The target is a bacterial glucose-6-phosphate isomerase, or possibly one domain of it: MASEPKVTDLQKDGKYQPILEGAPQTCGMRSGRVRLEKGETCGEHSTKSHEETLVFLAGSGQALLGEDRKPYEVGEGKVCYIPPHTLHDIKNTGKTPLVYIFCVAPVQEELEDKQ

The starting design was a 68-residue minibinder: GKSVAELLAALKKRNSKMYRFYARRAEEILRRMAEAAGSDSEELEEAMRELEELMREMEGYLAYIENQ

This is the structural model for those sequences.
């Protein structure tokens, strides 16, 4: 079955809203809306064999990027790119909910020669 | 796929606040299902739909932070 175009409303409530669930719905892209209350984090993880962009819709906080967890200020109006194999976490350091959309896409990686 | 219990176990390993949020919601929904069983089929169907939605949320969130 071929993937179909779609338009989806963002839900205002809830901690997580799935938007794109990956294959076979898409060609591999996943996306969701995350809502973090004060002091919450999304959970430290790696992009692995994916690249990621985050679009921040409301609030303020920090993206903790890389093995050294270097903090970058994020929030409403910011876009954050996270390359493959990058450890990261997102933390709400503000006073109101931090809301963002993530979009991840798998990347084809050149592995060690296995011929 | 995974059961509610399996999804909650996976969340517990990754994010304790997210786990507590979903565990509380799951408990509430399951209680409503138990109370409605055999007496209120409309409420039972609604609670079942809410549970399915909750499971889809957890699956999507786990996919987000696991990048499998």
């Amino acid at each position: 079955m071929a993937s179909e175009p779609k338009v989806t409303d963002l839900q205002k409530d809830g901690k997580y809203q799935p938007i794109l669930e990956g294959a076979p719905q898409t060609c591999g892209m996943r996306s969701g809306r995350v809502r973090l209350e004060k002091g919450e984090t999304c959970g430290e993880h790696s992009t692995k064999s994916h690249e990621e962009t985050l679009v921040f819709l409301a609030g303020s906080g920090q993206a903790l990027l890389g093995e050294d967890r270097k903090p970058y200020e994020v929030g409403e109006g910011k876009v954050c790119y996270i390359p493959p194999h990058t450890l990261h976490d997102i933390k709400n350091t503000g006073k109101t909910p931090l809301v963002y959309i993530f979009c991840v896409a798998p990347v084809q990686e050149e592995l060690e020669d296995k011929q | 796929g995974k059961s509610v219990a399996e999804l909650l176990a996976a969340l517990k390993k990754r994010n304790s606040k997210m786990y507590r949020f979903y565990a509380r919601r799951a408990e509430e929904i399951l209680r409503r299902m138990a109370e409605a069983a055999g007496s209120d089929s409309e409420e039972l169907e609604e609670a079942m739909r809410e549970l399915e939605e909750l499971m889809r949320e957890m699956e999507g969130y786990l996919a987000y932070i696991e990048n499998q």

The site combined target strands, carrying Tyr16, Pro18, Arg30, His50, Glu52, Phe102 and Val104, with loops at Gly14–Lys15 and Glu40–Lys48. The binder met it with its second and third helices and nearby loops. All structures and outcomes here are computed, and none has been checked by experiment.

## Round 1: Tyr22Phe, Glu53Ser, Gly60Leu, Ile65Met

Binder Tyr22 grazed target Tyr16, Glu53 had no stable contact, Gly60 hydrogen-bonded to Tyr16 through its backbone, and Ile65 rested on target His45. Together, the substitutions were predicted to be strongly deleterious, and the binder could not be placed reliably. Leucine may have been too bulky beside Tyr16, but no change was isolated.

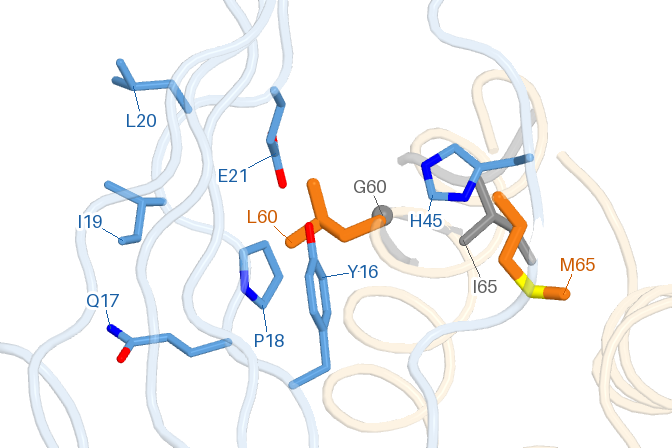
Ile65Met and Gly60Leu overlaid on the earlier pose, with old side chains in gray, new ones in orange and target residues, including Tyr16, Pro18 and His45, in blue. In every panel, a dashed line is a polar contact in that particular model; the description keeps to bonds found in a majority of the models.

## Round 2: Glu57Asp

In the third helix, Glu57 only brushed target Tyr16 and Pro18. Shortening it was predicted to be deleterious, leaving the pose uncertain. Such light contacts explain little, though aspartate's poorer fit in helices may have mattered.

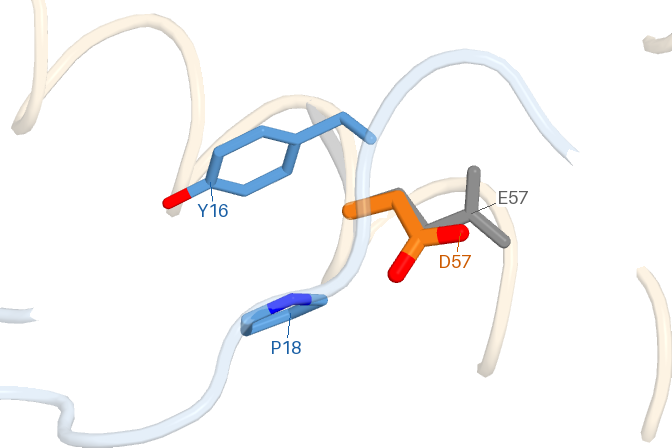
Glu57Asp overlaid on the earlier pose, near target Tyr16 and Pro18.

## Round 3: Tyr61Phe

Tyr61, also in the third helix, lay against target Tyr16 and hydrogen-bonded to the backbone of Cys42. Removing its hydroxyl was predicted to be beneficial, and Phe61 was kept. The ring packed against both Tyr16 and Cys42, suggesting that nonpolar contact served this spot better than the hydrogen bond.

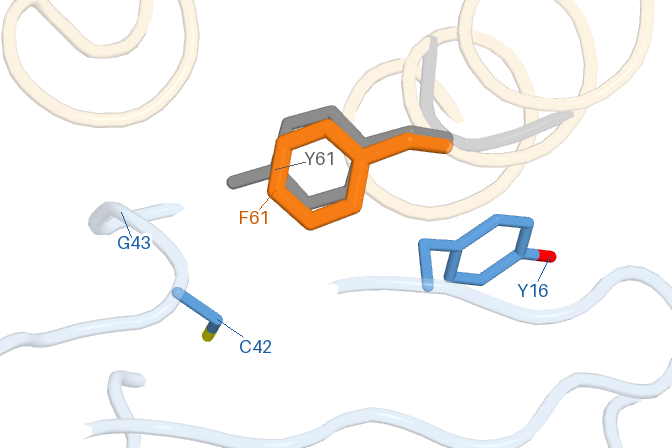
Tyr61Phe with target Tyr16, Cys42 and Gly43.

## Round 4: Asn15Ile, Tyr64Phe

The binder's loop residue Asn15 hydrogen-bonded to the target backbone at Thr41 and Cys42. Tyr64 nestled among target Val34, Cys42, His45, Tyr100 and Phe102, hydrogen-bonding to Tyr100. The pair was predicted to be strongly deleterious, and no dependable pose emerged. Both substitutions removed hydrogen-bonding groups, so either could have been responsible.

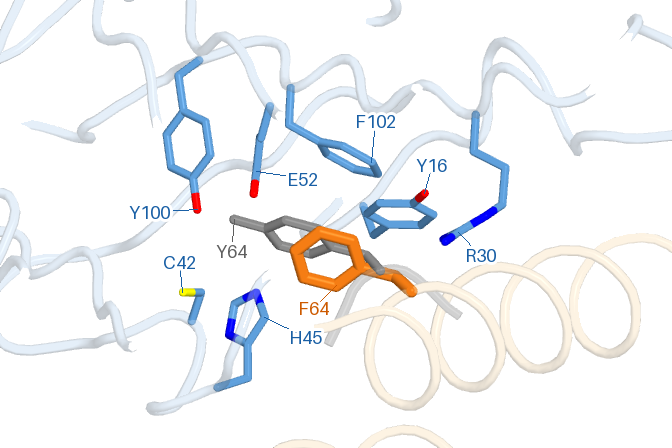
Tyr64Phe overlaid on the earlier pose, among target Cys42, His45, Tyr100 and Phe102.

## Round 5: Phe21Tyr

Phe21, in the second helix, leaned on target Lys15. Adding a hydroxyl was predicted to be beneficial, and Tyr21 joined the best design so far. It reached target Gly14 and hydrogen-bonded to the backbone of Lys15, probably because the exposed loop offered a polar partner.

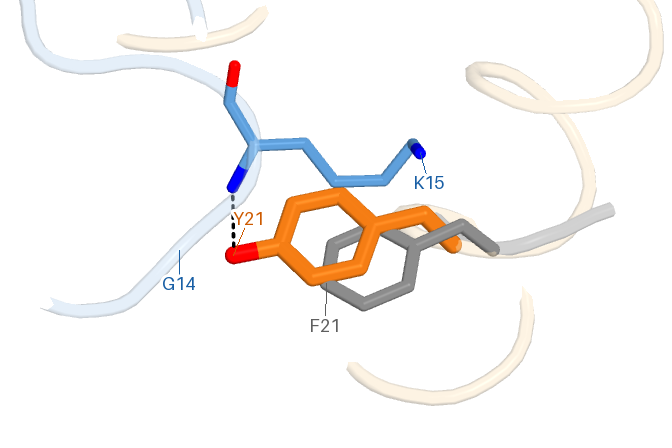
Phe21Tyr beside target Gly14 and Lys15.

## Round 6: Ile65Asn

Ile65, near the end of the third helix, covered target His45. The prediction for asparagine was strongly deleterious. It hardly reached His45, and binder Asn67 lost its contacts with target Ser46 and Thr47. Nonpolar packing here seemed to steady the binder's tail.

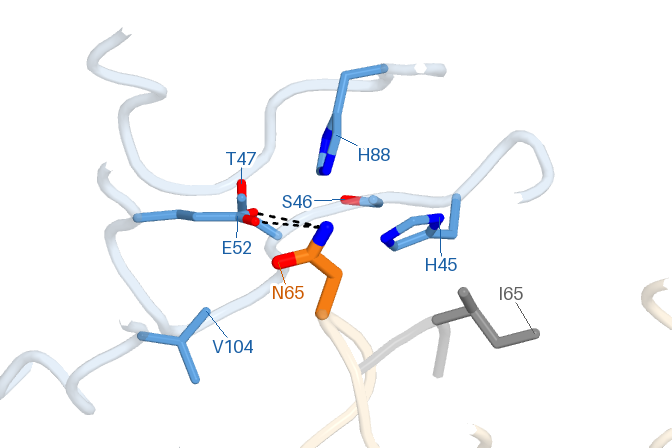
Ile65Asn with the old binder overlaid on the new pose, near target His45, Ser46 and Thr47.

## Round 7: Met18Gly

Met18, in the second helix, packed against target Lys15. Removing its side chain was predicted to be strongly deleterious. Glycine scarcely touched Lys15, and more distant contacts shifted, with binder Ile65 leaving target His45. Lost packing and a more flexible helix may both have contributed.

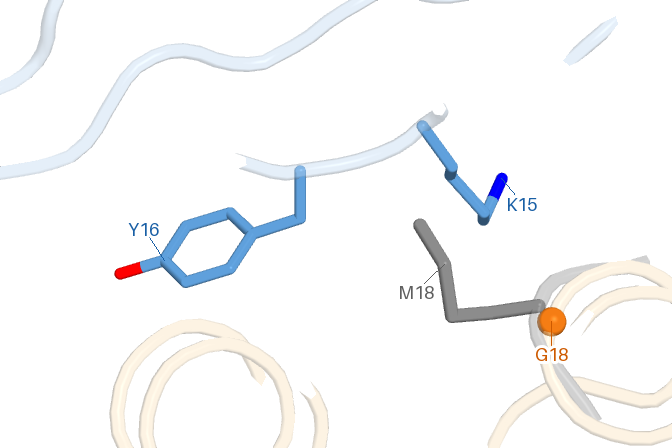
Met18Gly with target Lys15 and Tyr16.

## Round 8: Gln68Tyr

The binder's terminal Gln68 had no lasting target contact. Tyrosine was predicted to be neutral and was not retained. It merely skimmed target His50, apparently burying too little surface to matter.

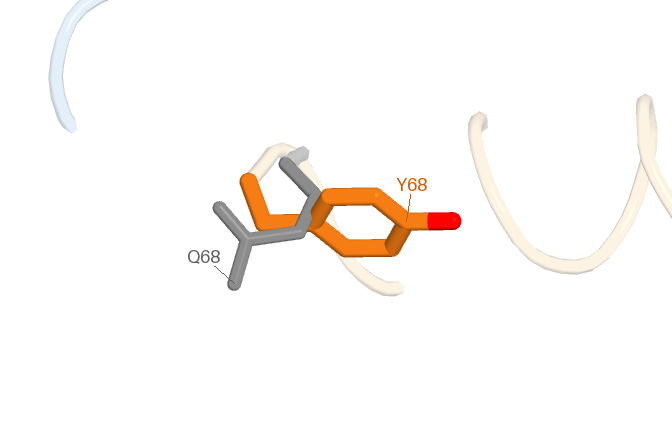
Gln68Tyr, with no target residue near enough to be drawn.

## Round 9: Lys17Asp, Ile65Met, Asn67Leu, Gln68Asp

Binder Lys17 lay against target Glu40, Ile65 touched His45, and Gln68 was free. In the tail, Asn67 hydrogen-bonded to target Arg30 and the Ser46 backbone while contacting Thr47, Lys48 and His50. The combination was predicted to be beneficial, and all four substitutions were carried forward.

Met65 spread across target Cys42, Gly43 and His45, Leu67 settled against Thr47, His50 and Val104, and Asp68 formed a salt bridge with Lys48. Binder Tyr64 gained a hydrogen bond to target Glu52. Broader nonpolar packing may have outweighed the like charges of Asp17 and target Glu40, but no single change can claim the credit.

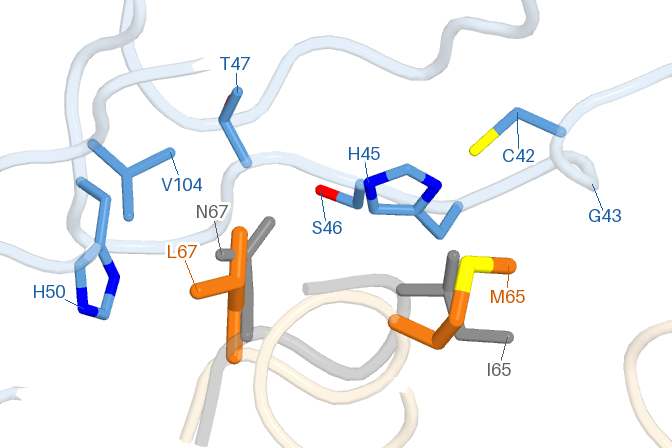
Asn67Leu and Ile65Met against target Cys42, His45, Thr47, His50 and Val104.

## Round 10: Met18Arg, Tyr64Phe

Binder Met18 now touched target Lys15 and Tyr16, while Tyr64 sat among His45, Glu52, Phe102 and Val104, hydrogen-bonded to Glu52. These substitutions were predicted to be strongly deleterious. Arg18 bonded to the target backbone at Lys15 and Arg35 but left Tyr16, and Phe64 lost Val104 and the hydrogen bond. Leaving the Glu52 carboxylate without that partner was one plausible cost.

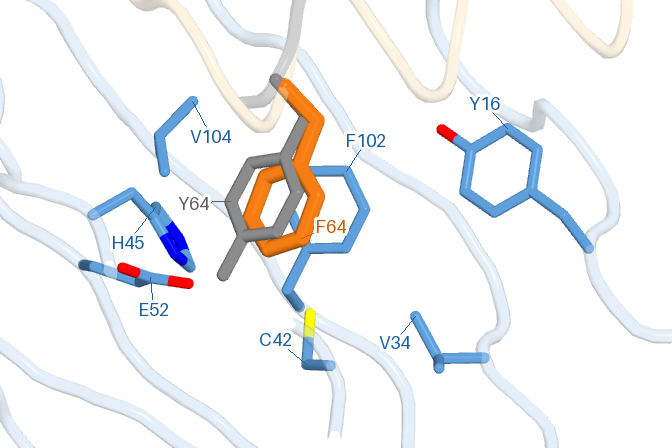
Tyr64Phe among target His45, Glu52, Phe102 and Val104.

## Round 11: Asn15Asp, Asp17His

Binder Asn15 held the backbone of target Thr41 and Cys42, and Asp17 sat near the similarly charged Glu40. Changing both was predicted to be deleterious. His17 removed the charge conflict and bonded to the Thr41 backbone, but Asp15 made no steady contact. Unlike asparagine, a charged aspartate side chain cannot donate hydrogen bonds, which may explain the loss.

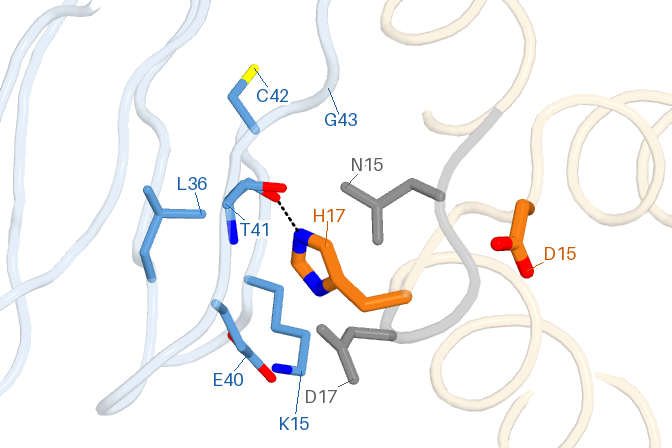
Asp17His and Asn15Asp beside target Glu40, Thr41 and Cys42.

## Round 12: Glu57Gln

By now, binder Glu57 rested on target Pro18. Glutamine came out neutral in the prediction, so glutamate stayed. The Pro18 contact survived, and alongside the aspartate result this suggested that length or helix preference mattered more than charge.

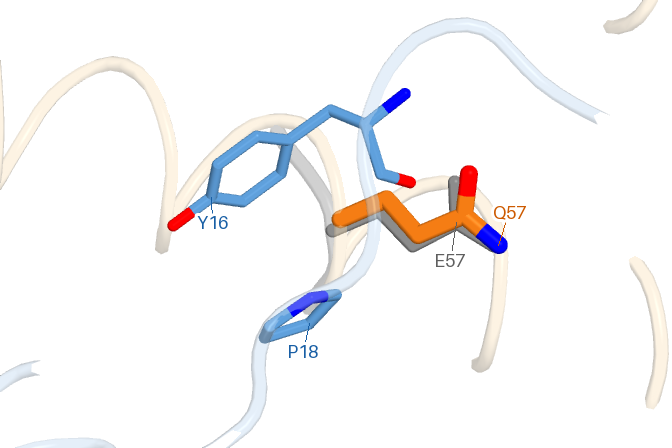
Glu57Gln near target Tyr16 and Pro18.

## Round 13: Asn15Gln, Arg56Phe, Glu57Tyr, Tyr64Asn

Binder Asn15 bonded to the target's Thr41–Cys42 backbone, Arg56 touched Glu21, Glu57 touched Pro18, and Tyr64 filled the pocket by Glu52. The set was predicted to be strongly deleterious and gave no trustworthy pose. Losing the large ring at position 64 was a likely cause, though only one of several.

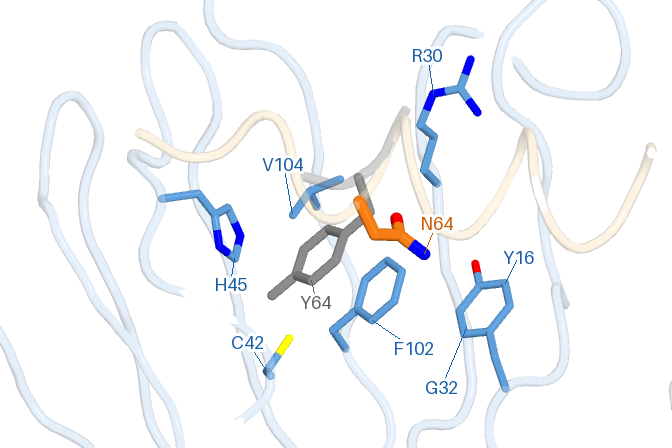
Tyr64Asn overlaid on the earlier pose, among target His45, Phe102 and Val104.

## Round 14: Tyr21Glu

Binder Tyr21 lay across target Gly14 and Lys15. Glutamate in its place was predicted to be deleterious. It still touched Lys15, but formed no salt bridge and lost Gly14. This loop appeared to prefer a broad ring to a complementary charge.

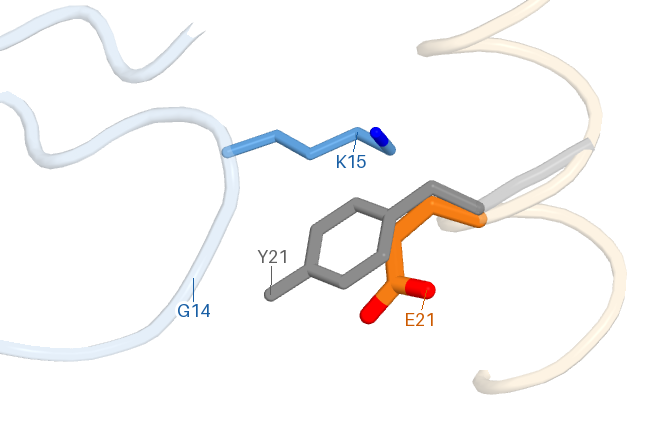
Tyr21Glu with target Gly14 and Lys15.

## Round 15: Glu57Tyr, Phe61Trp, Ala63Gln, Tyr64His

Along the third helix, Glu57 met target Pro18, Phe61 met Tyr16 and Cys42, Ala63 met Arg30, and Tyr64 bonded to Glu52. Replacing them all was predicted to be strongly deleterious. Tyr57 added target Gln11 and Trp61 added Val34, but Gln63 barely reached Arg30 and His64 kept only Phe102. The added contacts apparently could not offset a poorly filled pocket.

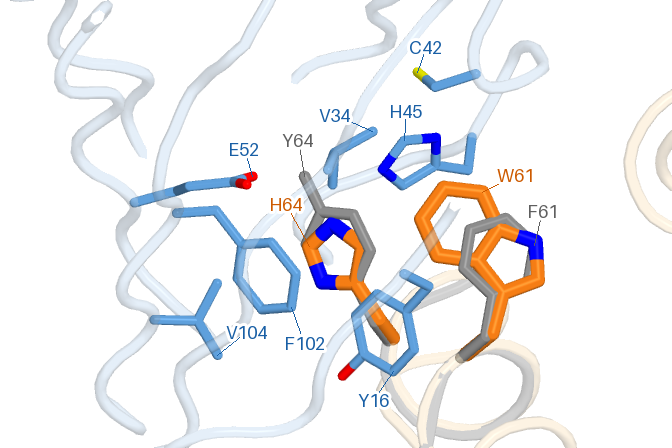
Tyr64His and Phe61Trp among target Tyr16, Val34, Glu52 and Phe102.

## Round 16: Met18Tyr, Tyr21Leu, Glu57Ala, Tyr64Arg

Binder Met18 and Tyr21 covered the target's Gly14–Tyr16 stretch, Glu57 touched Pro18, and Tyr64 occupied its pocket. The predicted effect was strongly deleterious, with no reliable placement of the binder. Arginine could in principle pair with target Glu52, but may have suited the nonpolar walls poorly, and the other changes clouded the cause.

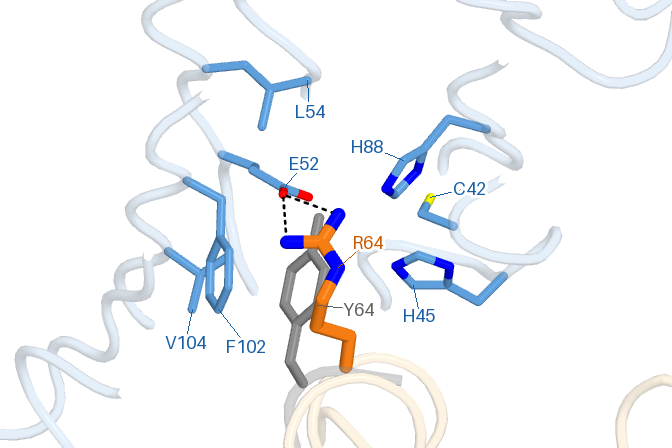
Tyr64Arg among target His45, Glu52, Phe102 and Val104.

## Round 17: Met65Ile, Leu67Gly

Binder Met65 spanned target Cys42, Gly43 and His45, and Leu67 contacted Thr47, His50 and Val104. The two substitutions were predicted to be deleterious. Ile65 retained only His45, and Gly67 just grazed target Ser46, Thr47 and Lys48, consistent with this end of the binder relying on packing.

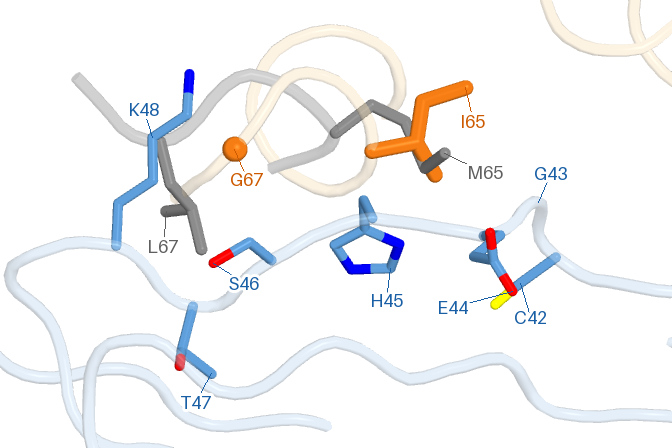
Leu67Gly and Met65Ile along the target loop from Cys42 to Lys48.

## Round 18: Gly60Ser, Glu66Ile

In the third helix, Gly60 now made only faint contact with target Tyr16, and Glu66 bonded to Lys48 through its own backbone. This pair was predicted to be beneficial and was kept. Ser60 hydrogen-bonded to Tyr16 and packed against it and Pro18, while Ile66 preserved the backbone bond. Serine filling a small gap was the more visible explanation, though it was not tested alone.

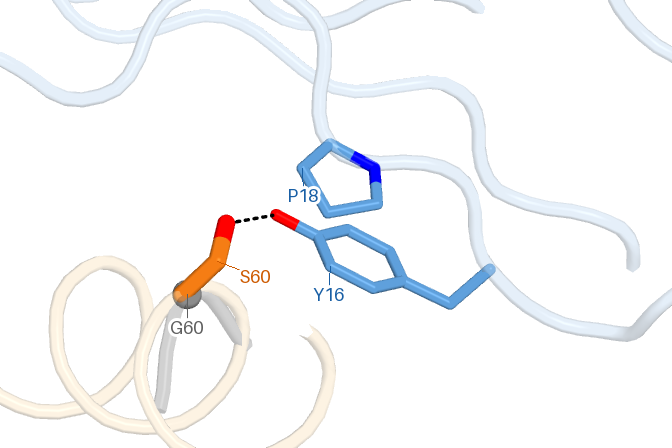
Gly60Ser against target Tyr16 and Pro18.

## What this target wants

The best design overall came from round 18: GKSVAELLAALKKRNSDMYRYYARRAEEILRRMAEAAGSDSEELEEAMRELEELMREMESFLAYMILD

It carried Lys17Asp, Phe21Tyr, Gly60Ser, Tyr61Phe, Ile65Met, Glu66Ile, Asn67Leu and Gln68Asp. Its modelled interface was confident, and its predicted binding was far better than the starting design's.

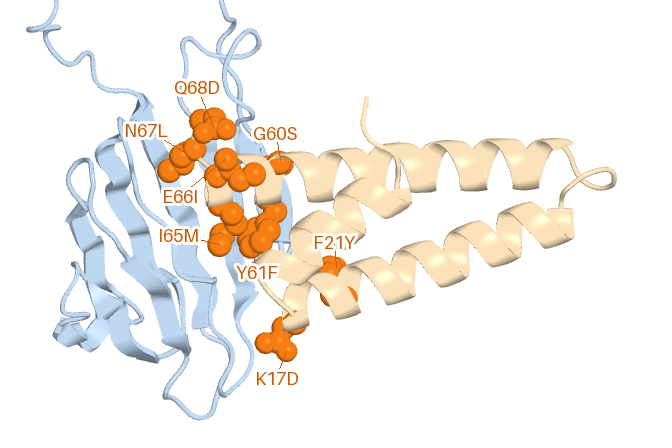
The whole final complex, with the target in pale blue, the binder in pale orange and side chains that differ from the start as orange spheres.

The predictions favor a closely packed third helix centered on binder Tyr64, its ring against target His45, Phe102 and Val104 and its hydroxyl toward Glu52. Every variant that replaced it fared far worse, although each carried other changes. Around it, they favor phenylalanine at 61 against target Tyr16 and Cys42, and a nonpolar side chain at 65 over His45. With support only from combined substitutions, they also favor methionine at 65, leucine at 67 and a small polar residue at 60. Position 57 accepted glutamate or glutamine, and position 68 seemed less important, since its salt bridge was absent from the final model.

Elsewhere on the binder, the predictions favor Met18 and Tyr21 over the target's Gly14–Tyr16 stretch, and probably Asn15 for its hydrogen bonds to the Thr41–Cys42 backbone. They argue against glycine at 18, glutamate at 21, aspartate at 57 and asparagine at 65. More generally, they favor keeping side chains that cover the target's surface, with polar groups placed where a partner is within reach.